Client: What chemical problem does this site pose? My target is a putative PIN family toxin component of a toxin-antitoxin system from Chloroflexota, and my binder is a nanobody.

Target: MRAIIDTGIFVSALIRPQGRTGAVLQALKDERFTIIYTTDILVEVIDVLGRDKFRVKYHIHPDMVAALIDLIRLRGELVIPSQKVTACRDPKDDIFLEAALEGEAEFIVSGDFDLLDMESFENIPILRVAEFLARI

Starting nanobody: QVQLVESGGGLVRTGGSLRLSCAASGSLFGPLLMKWYRQAPGLQREWIATIWPNGNTDYASSVEGRFTGSRENEETVYLYLNNLEPEDTAVYYCEVFDVRKDVDYWGQGTQVTVSS

Backbone model:
Amino acid sequence: MRAIIDTGIFVSALIRPQGRTGAVLQALKDERFTIIYTTDILVEVIDVLGRDKFRVKYHIHPDMVAALIDLIRLRGELVIPSQKVTACRDPKDDIFLEAALEGEAEFIVSGDFDLLDMESFENIPILRVAEFLARI
Amino acid sequence: QVQLVESGGGLVRTGGSLRLSCAASGSLFGPLLMKWYRQAPGLQREWIATIWPNGNTDYASSVEGRFTGSRENEETVYLYLNNLEPEDTAVYYCEVFDVRKDVDYWGQGTQVTVSS
Repeated sequence: MRAIIDTGIFVSALIRPQGRTGAVLQALKDERFTIIYTTDILVEVIDVLGRDKFRVKYHIHPDMVAALIDLIRLRGELVIPSQKVTACRDPKDDIFLEAALEGEAEFIVSGDFDLLDMESFENIPILRVAEFLARI
Repeated sequence: QVQLVESGGGLVRTGGSLRLSCAASGSLFGPLLMKWYRQAPGLQREWIATIWPNGNTDYASSVEGRFTGSRENEETVYLYLNNLEPEDTAVYYCEVFDVRKDVDYWGQGTQVTVSS
């Protein structure tokens, strides 16, 4: 199964590893799905994970952050989008749709209401974490 | 073609200080996520610090409070080693992740030796 994972899911998984988002990270470790990513997605992951509010406020161990990036690169399939997408209310989120289209993703997984409100993109369903976990 | 050069190692007494530097040059896309590692004789390579593209830093518990990382610019970082002890004796390595290339680079290392 091929999926796009919104950055916020990985952030939540680091904060609460025993929660549902942590189960997505465990499923990735266990190779229950293939994550599709682009270098623009990696730039966003690095930007978000480098912010003070995650490292200081939540006491996230730095080796977990480094390990997450390595896991995405190890378990993931890098794609290079050929089409620009302008569909999201927040244009920064268009990168996930570009990756989904190029990578032939079966699912886009997000907790962000702006993405979830779209319900689908090019017949690719946009799922909550619980819905995604039920299907893999 | 990318070159990664660590420098600033040497011999110091217990309690002394050193500044290590890591400079990346060449065809770099960025942003650069830069990390410090060390490897003592007979031991596994140990992560010690991360310097994020925005200049924020994270440290291993073994060095927190004694070591300070900083970013001078996009391609150059420092590691300040303070209150050095003999157990800090190791080869210190810089790793650079060029995010838009999805490629890691490693330096050759710089030796730090702390005498009693």

Consultant: A binder has to cover a greasy helical surface while accommodating the charges around it. The target's Leu42, Val43 and Ile46 lie among acids such as Asp40 and Asp52 and bases such as Arg55 and Arg73. All the structures and binding outcomes we discuss are computed, not measured. Numbering is sequential along each chain, rather than by an antibody scheme.

Client: What does Lys35Thr do in the nanobody's CDR1?

Consultant: Predicted affinity decreases sharply. Lys35 only grazes the target's Ala66, and threonine finds no lasting partner, so the direct contacts don't explain a loss this large. The starting sequence remains the working design.

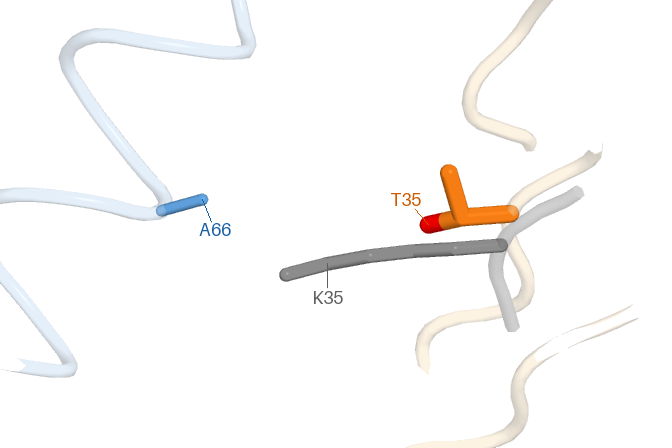
Lys35Thr near the target's Ala66, with the old side chain gray, the new one orange and target residues blue. Each close-up shows one of several predicted models, with close polar atoms joined by dashes; a bond that most other predictions lack is treated as absent in the text.

Client: And Asp104Asn, in CDR3?

Consultant: That is expected to enhance affinity, and it becomes the working design. A salt bridge to the target's Arg73 turns into a hydrogen bond, and the binder's Phe97 gains packing against target Ile69. The binder's Asp102 also pairs with Arg73, so a second acid may add little while still being costly to strip of water.

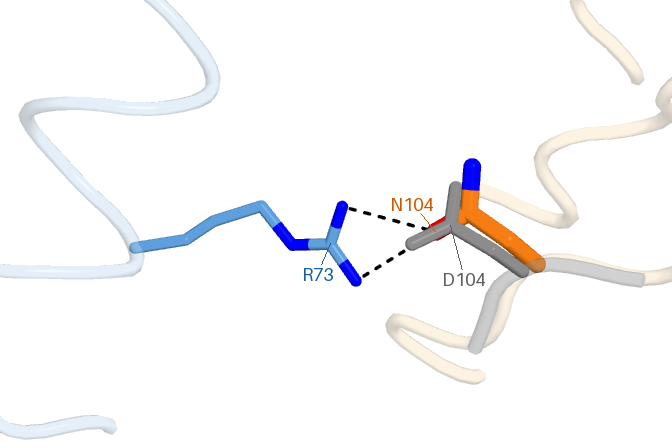
Asp104Asn with the target's Arg73.

Client: What about Val99Ile in the same loop?

Consultant: Predicted affinity is essentially unchanged. Both side chains rest on the target's Leu42, Val43 and Ile46, and the extra carbon reaches no new partner. Valine stays.

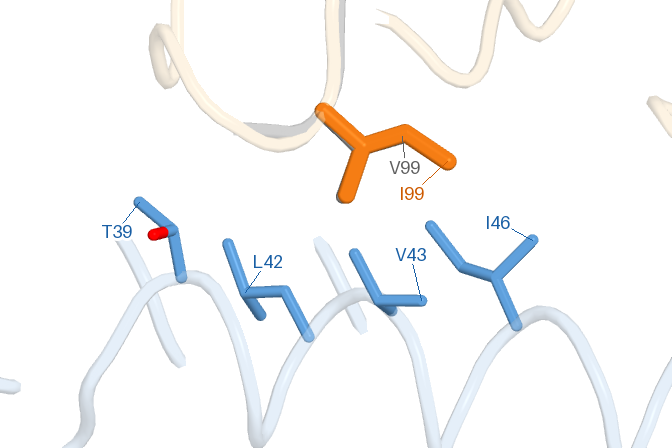
Val99Ile beside the target's Thr39, Leu42, Val43 and Ile46.

Client: How does the CDR2 mutant Trp52Phe fare?

Consultant: It is expected to leave affinity about level, so it isn't kept. Tryptophan lies against the target's Ile46, Leu49, Gly50, Arg55 and Val65, while phenylalanine retains only Leu49 and Gly50. Other binder residues may compensate: Leu33 meets Ile46, and Lys35 gains a hydrogen bond to the Ala66 backbone and a salt bridge with Asp70.

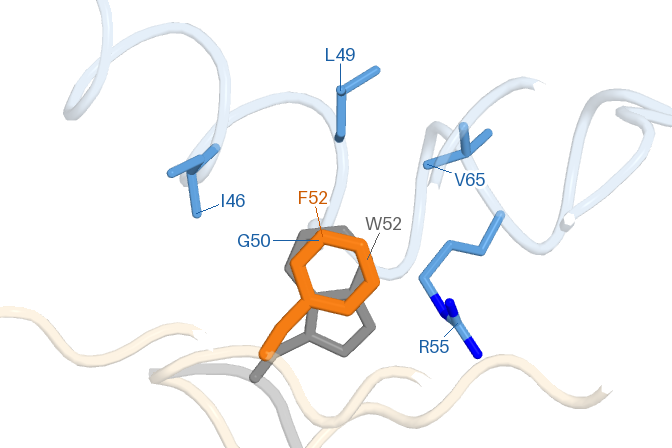
Trp52Phe with the target's Ile46, Leu49, Gly50, Arg55 and Val65.

Client: Does Val103Ile in CDR3 make a difference?

Consultant: No appreciable shift in affinity is predicted. Either residue merely brushes the target's Arg73, and the working design keeps valine.

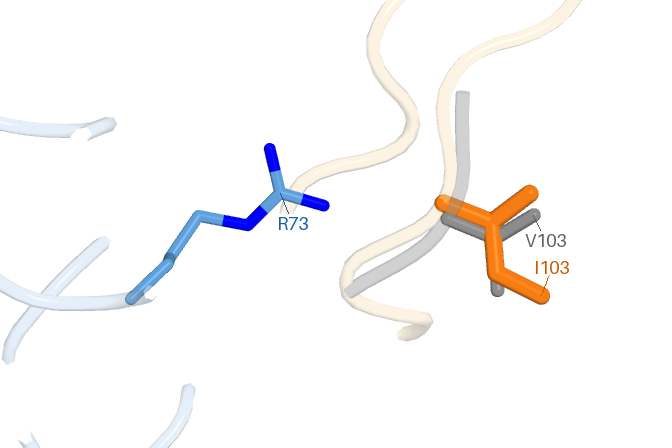
Val103Ile near the target's Arg73.

Client: What happens with Arg100Asn, also in CDR3?

Consultant: This change is expected to reduce affinity greatly, and it is dropped. Arginine forms a salt bridge with the target's Asp40 and lies against Val43. Asparagine trades both for a hydrogen bond to Thr39. The spot seems to suit a long cation, whose stem covers a nonpolar surface while its tip reaches the acid.

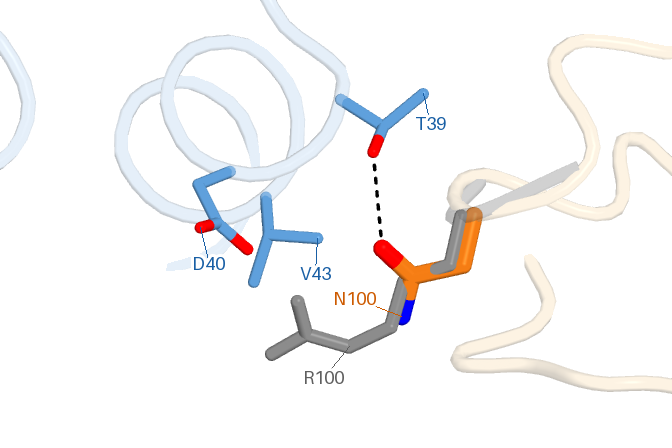
Arg100Asn with the target's Thr39, Asp40 and Val43.

Client: And Asn56Gly in CDR2?

Consultant: Predicted affinity decreases steeply, so asparagine stays. It hydrogen-bonds to the target's Asp52 and the Gly50 backbone, and leans on Arg55. Glycine holds none of these contacts, although the binder's Asp58 now packs against Arg55. Losing the amide probably removes a polar anchor and may also loosen the loop.

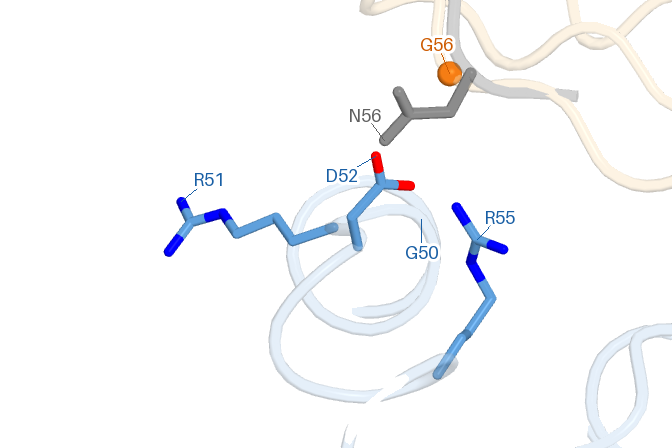
Asn56Gly beside the target's Gly50, Arg51, Asp52 and Arg55.

Client: What about Asp58Asn, further along CDR2?

Consultant: A large decrease in affinity is predicted, and the mutant is set aside. The amide still touches the target's Pro62 but loses the salt bridge to Arg55. Nearby, the binder's Trp47 leaves Pro62, and Trp52 shifts from Leu49 and Gly50 to Pro62 and Ala66. In this design, the charge apparently helps position the loop.

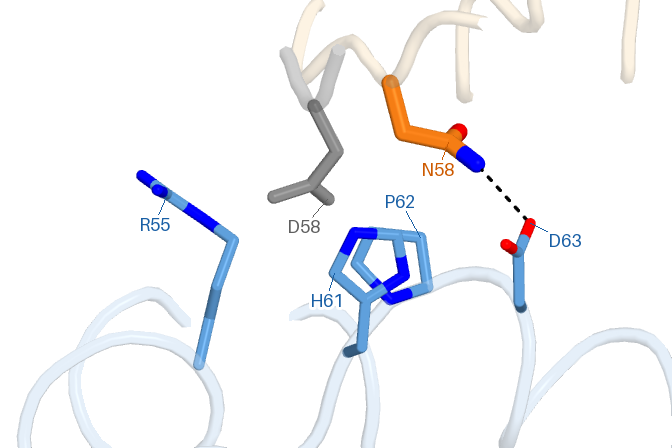
Asp58Asn with the target's Arg55, His61, Pro62 and Asp63.

Client: How does Asp102Asn turn out in CDR3?

Consultant: Predicted affinity increases, making this the working design. The residue gives up a hydrogen bond to the target's Tyr37, and its salt bridge with Arg73 becomes a hydrogen bond. Its backbone bond and packing with Arg73 persist, while the binder's Thr50 gains contact with target Pro62. As at position 104, a neutral amide may satisfy the arginine at a lower cost in shed water.

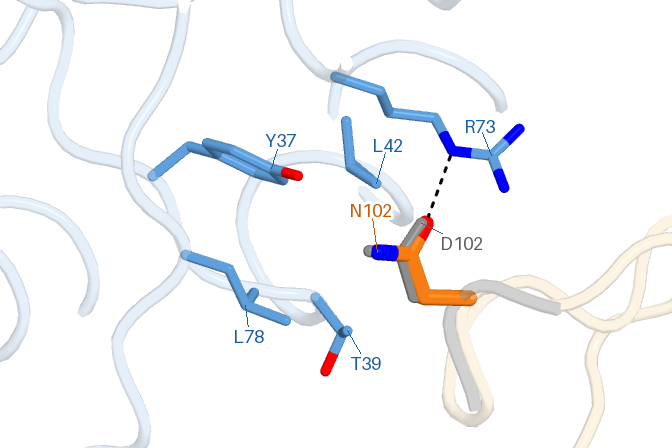
Asp102Asn with the target's Tyr37, Thr39, Leu42, Arg73 and Leu78.

Client: What does Pro53Ile do in CDR2?

Consultant: It is expected to reduce affinity, so proline remains. Both touch the target's Ile46. Isoleucine also reaches Asp47, and the binder's Trp52 picks up Pro62. Added contact need not help: proline may hold the loop's shape, and a greasy group is a poor partner for an acid.

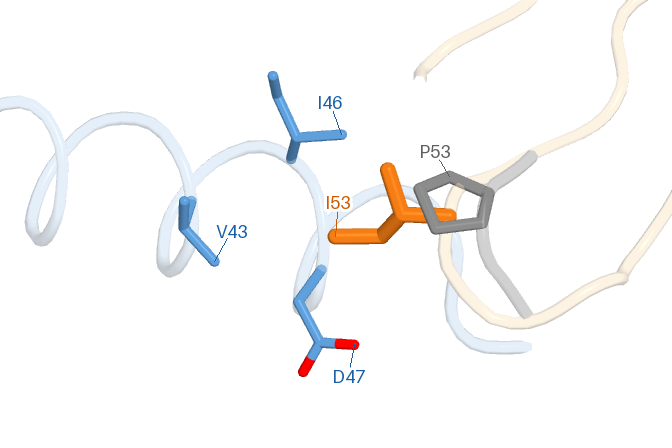
Pro53Ile beside the target's Val43, Ile46 and Asp47.

Client: And Trp52Leu?

Consultant: Here predicted affinity increases, and leucine joins the working design. In place of tryptophan's broad footprint, it touches just the target's Gly50 and Pro62. The binder's Lys35 now forms a salt bridge with target Asp63, framework Trp47 leaves Pro62 to hydrogen-bond with that same acid, and Leu33 settles on Ala66. Binder residues Asn56 and Thr57 lose their contacts with Arg55. The smaller side chain plausibly lets this face reseat around Asp63.

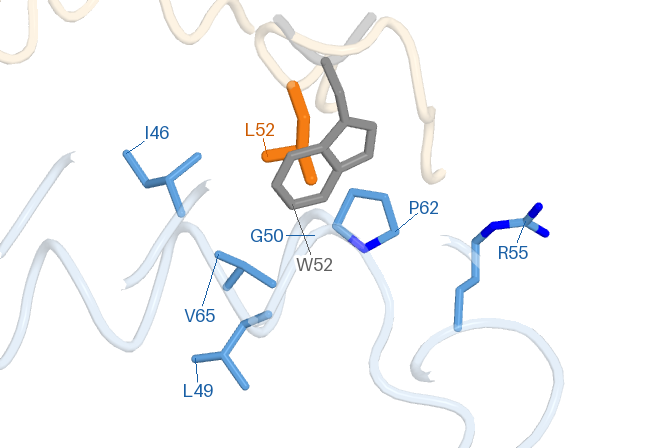
Trp52Leu with the target's Ile46, Leu49, Gly50, Arg55, Pro62 and Val65.

Client: What follows from Leu52Tyr?

Consultant: Affinity is predicted to decrease, so leucine stays. Tyrosine touches the target's Gly50 and Arg55 instead of Gly50 and Pro62. The earlier contacts of the binder's Trp47, Asn56 and Thr57 return, while the new bonds to Asp63 and the packing on Ala66 disappear. None of the three aromatics shows the Asp63 arrangement, which suggests that a ring here obstructs it.

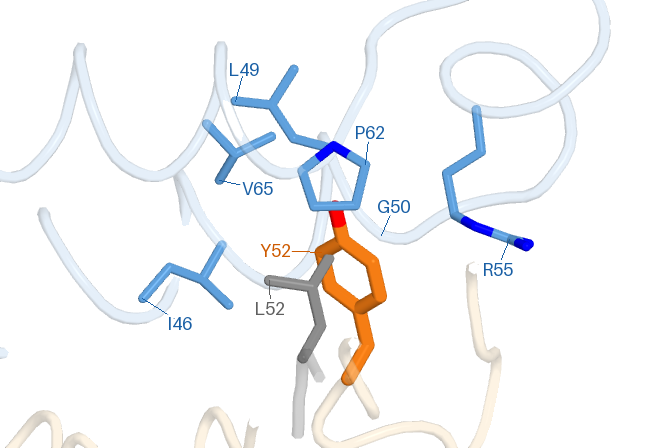
Leu52Tyr with the target's Ile46, Leu49, Gly50, Arg55, Pro62 and Val65.

Client: How about Val99Ala?

Consultant: Predicted affinity holds roughly steady, and valine is retained. Alanine only skims the target's Leu42, Val43 and Ile46, where valine packs. The binder's Asn56 regains Arg55, and Asn102 loses Leu78. Since isoleucine is also neutral, snug filling here seems to matter little.

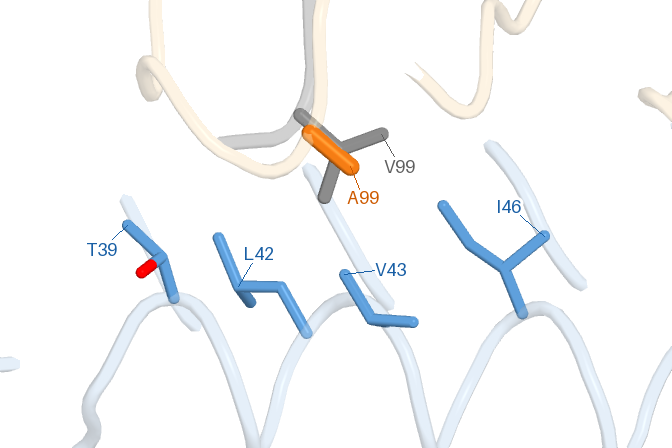
Val99Ala beside the target's Thr39, Leu42, Val43 and Ile46.

Client: And Val103Phe?

Consultant: Expected affinity again stays about the same, so the change isn't adopted. Even this large ring hardly reaches the target's Arg73, suggesting that the position lies at the fringe of the interface.

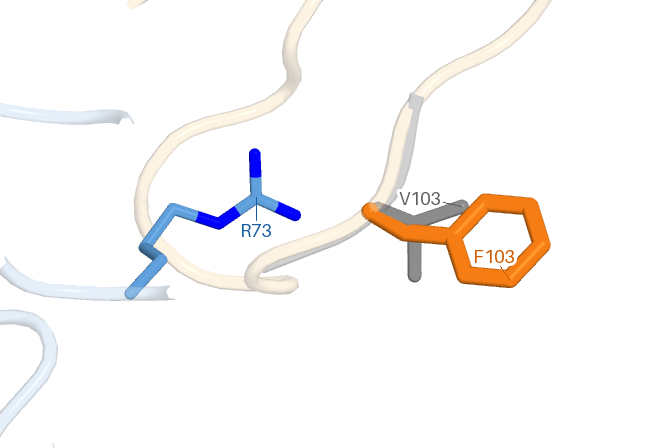
Val103Phe near the target's Arg73.

Client: What does Leu33His do in CDR1?

Consultant: It is expected to reduce affinity severely, and leucine is kept. Leucine sits against the target's Ala66. The mutant has no reliably modelled binding position, so its contacts are unknown. A polar ring may fit poorly on this nonpolar spot.

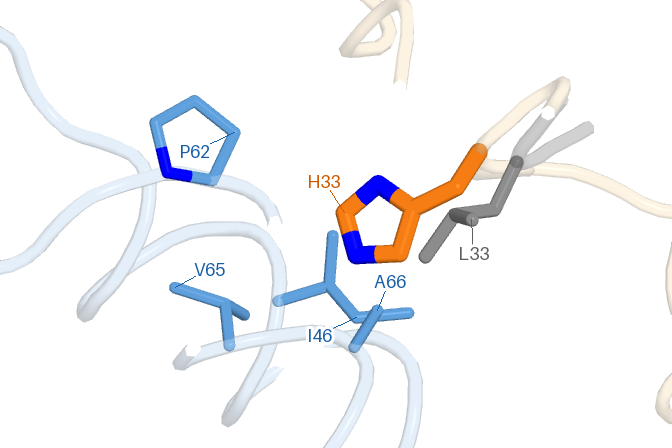
Leu33His, laid onto the earlier design's pose, with the target's Ile46, Pro62, Val65 and Ala66.

Client: Which design comes out best overall?

Consultant: The one carrying Trp52Leu/Asp102Asn/Asp104Asn. Its predicted affinity is far higher than the starting nanobody's, and its interface is modelled with confidence.

Final nanobody: QVQLVESGGGLVRTGGSLRLSCAASGSLFGPLLMKWYRQAPGLQREWIATILPNGNTDYASSVEGRFTGSRENEETVYLYLNNLEPEDTAVYYCEVFDVRKNVNYWGQGTQVTVSS

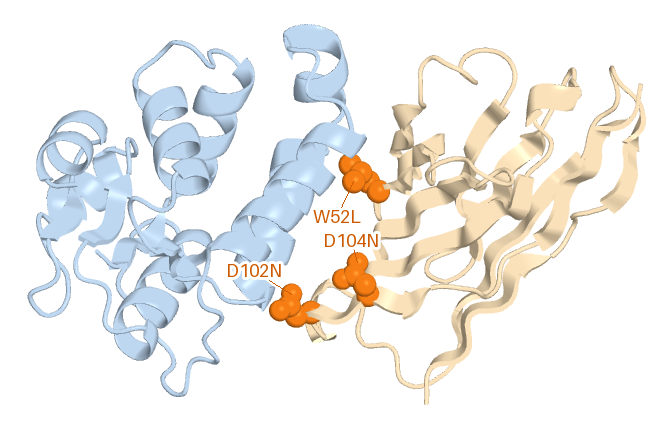
The whole final complex, with the target pale blue, the binder pale orange and side chains that differ from the start as orange spheres.

Client: So what does this target want from a binder?

Consultant: The predictions favor a long cation at binder position 100 for the target's Asp40, and neutral amides at 102 and 104 for Arg73. They favor an amide at 56 for Gly50 and Asp52, proline at 53 against Ile46, and leucine at both 33 and 52, against Ala66 and Pro62 respectively. Lysine at 35 and aspartate at 58 are worth keeping, though both are tested only before position 52 becomes leucine. In the final model, both engage the target's Asp63, with Asp58 bonding to its backbone rather than pairing with Arg55.

Binder positions 99 and 103 tolerate the nonpolar sizes tried. The models argue against aromatics at 52, histidine at 33, isoleucine at 53, shortening 35, 56 or 100, and neutralizing 58. Charge is best judged partner by partner, since an amide is favored beside the target's Arg73 but disfavored where it breaks the pairing with Arg55.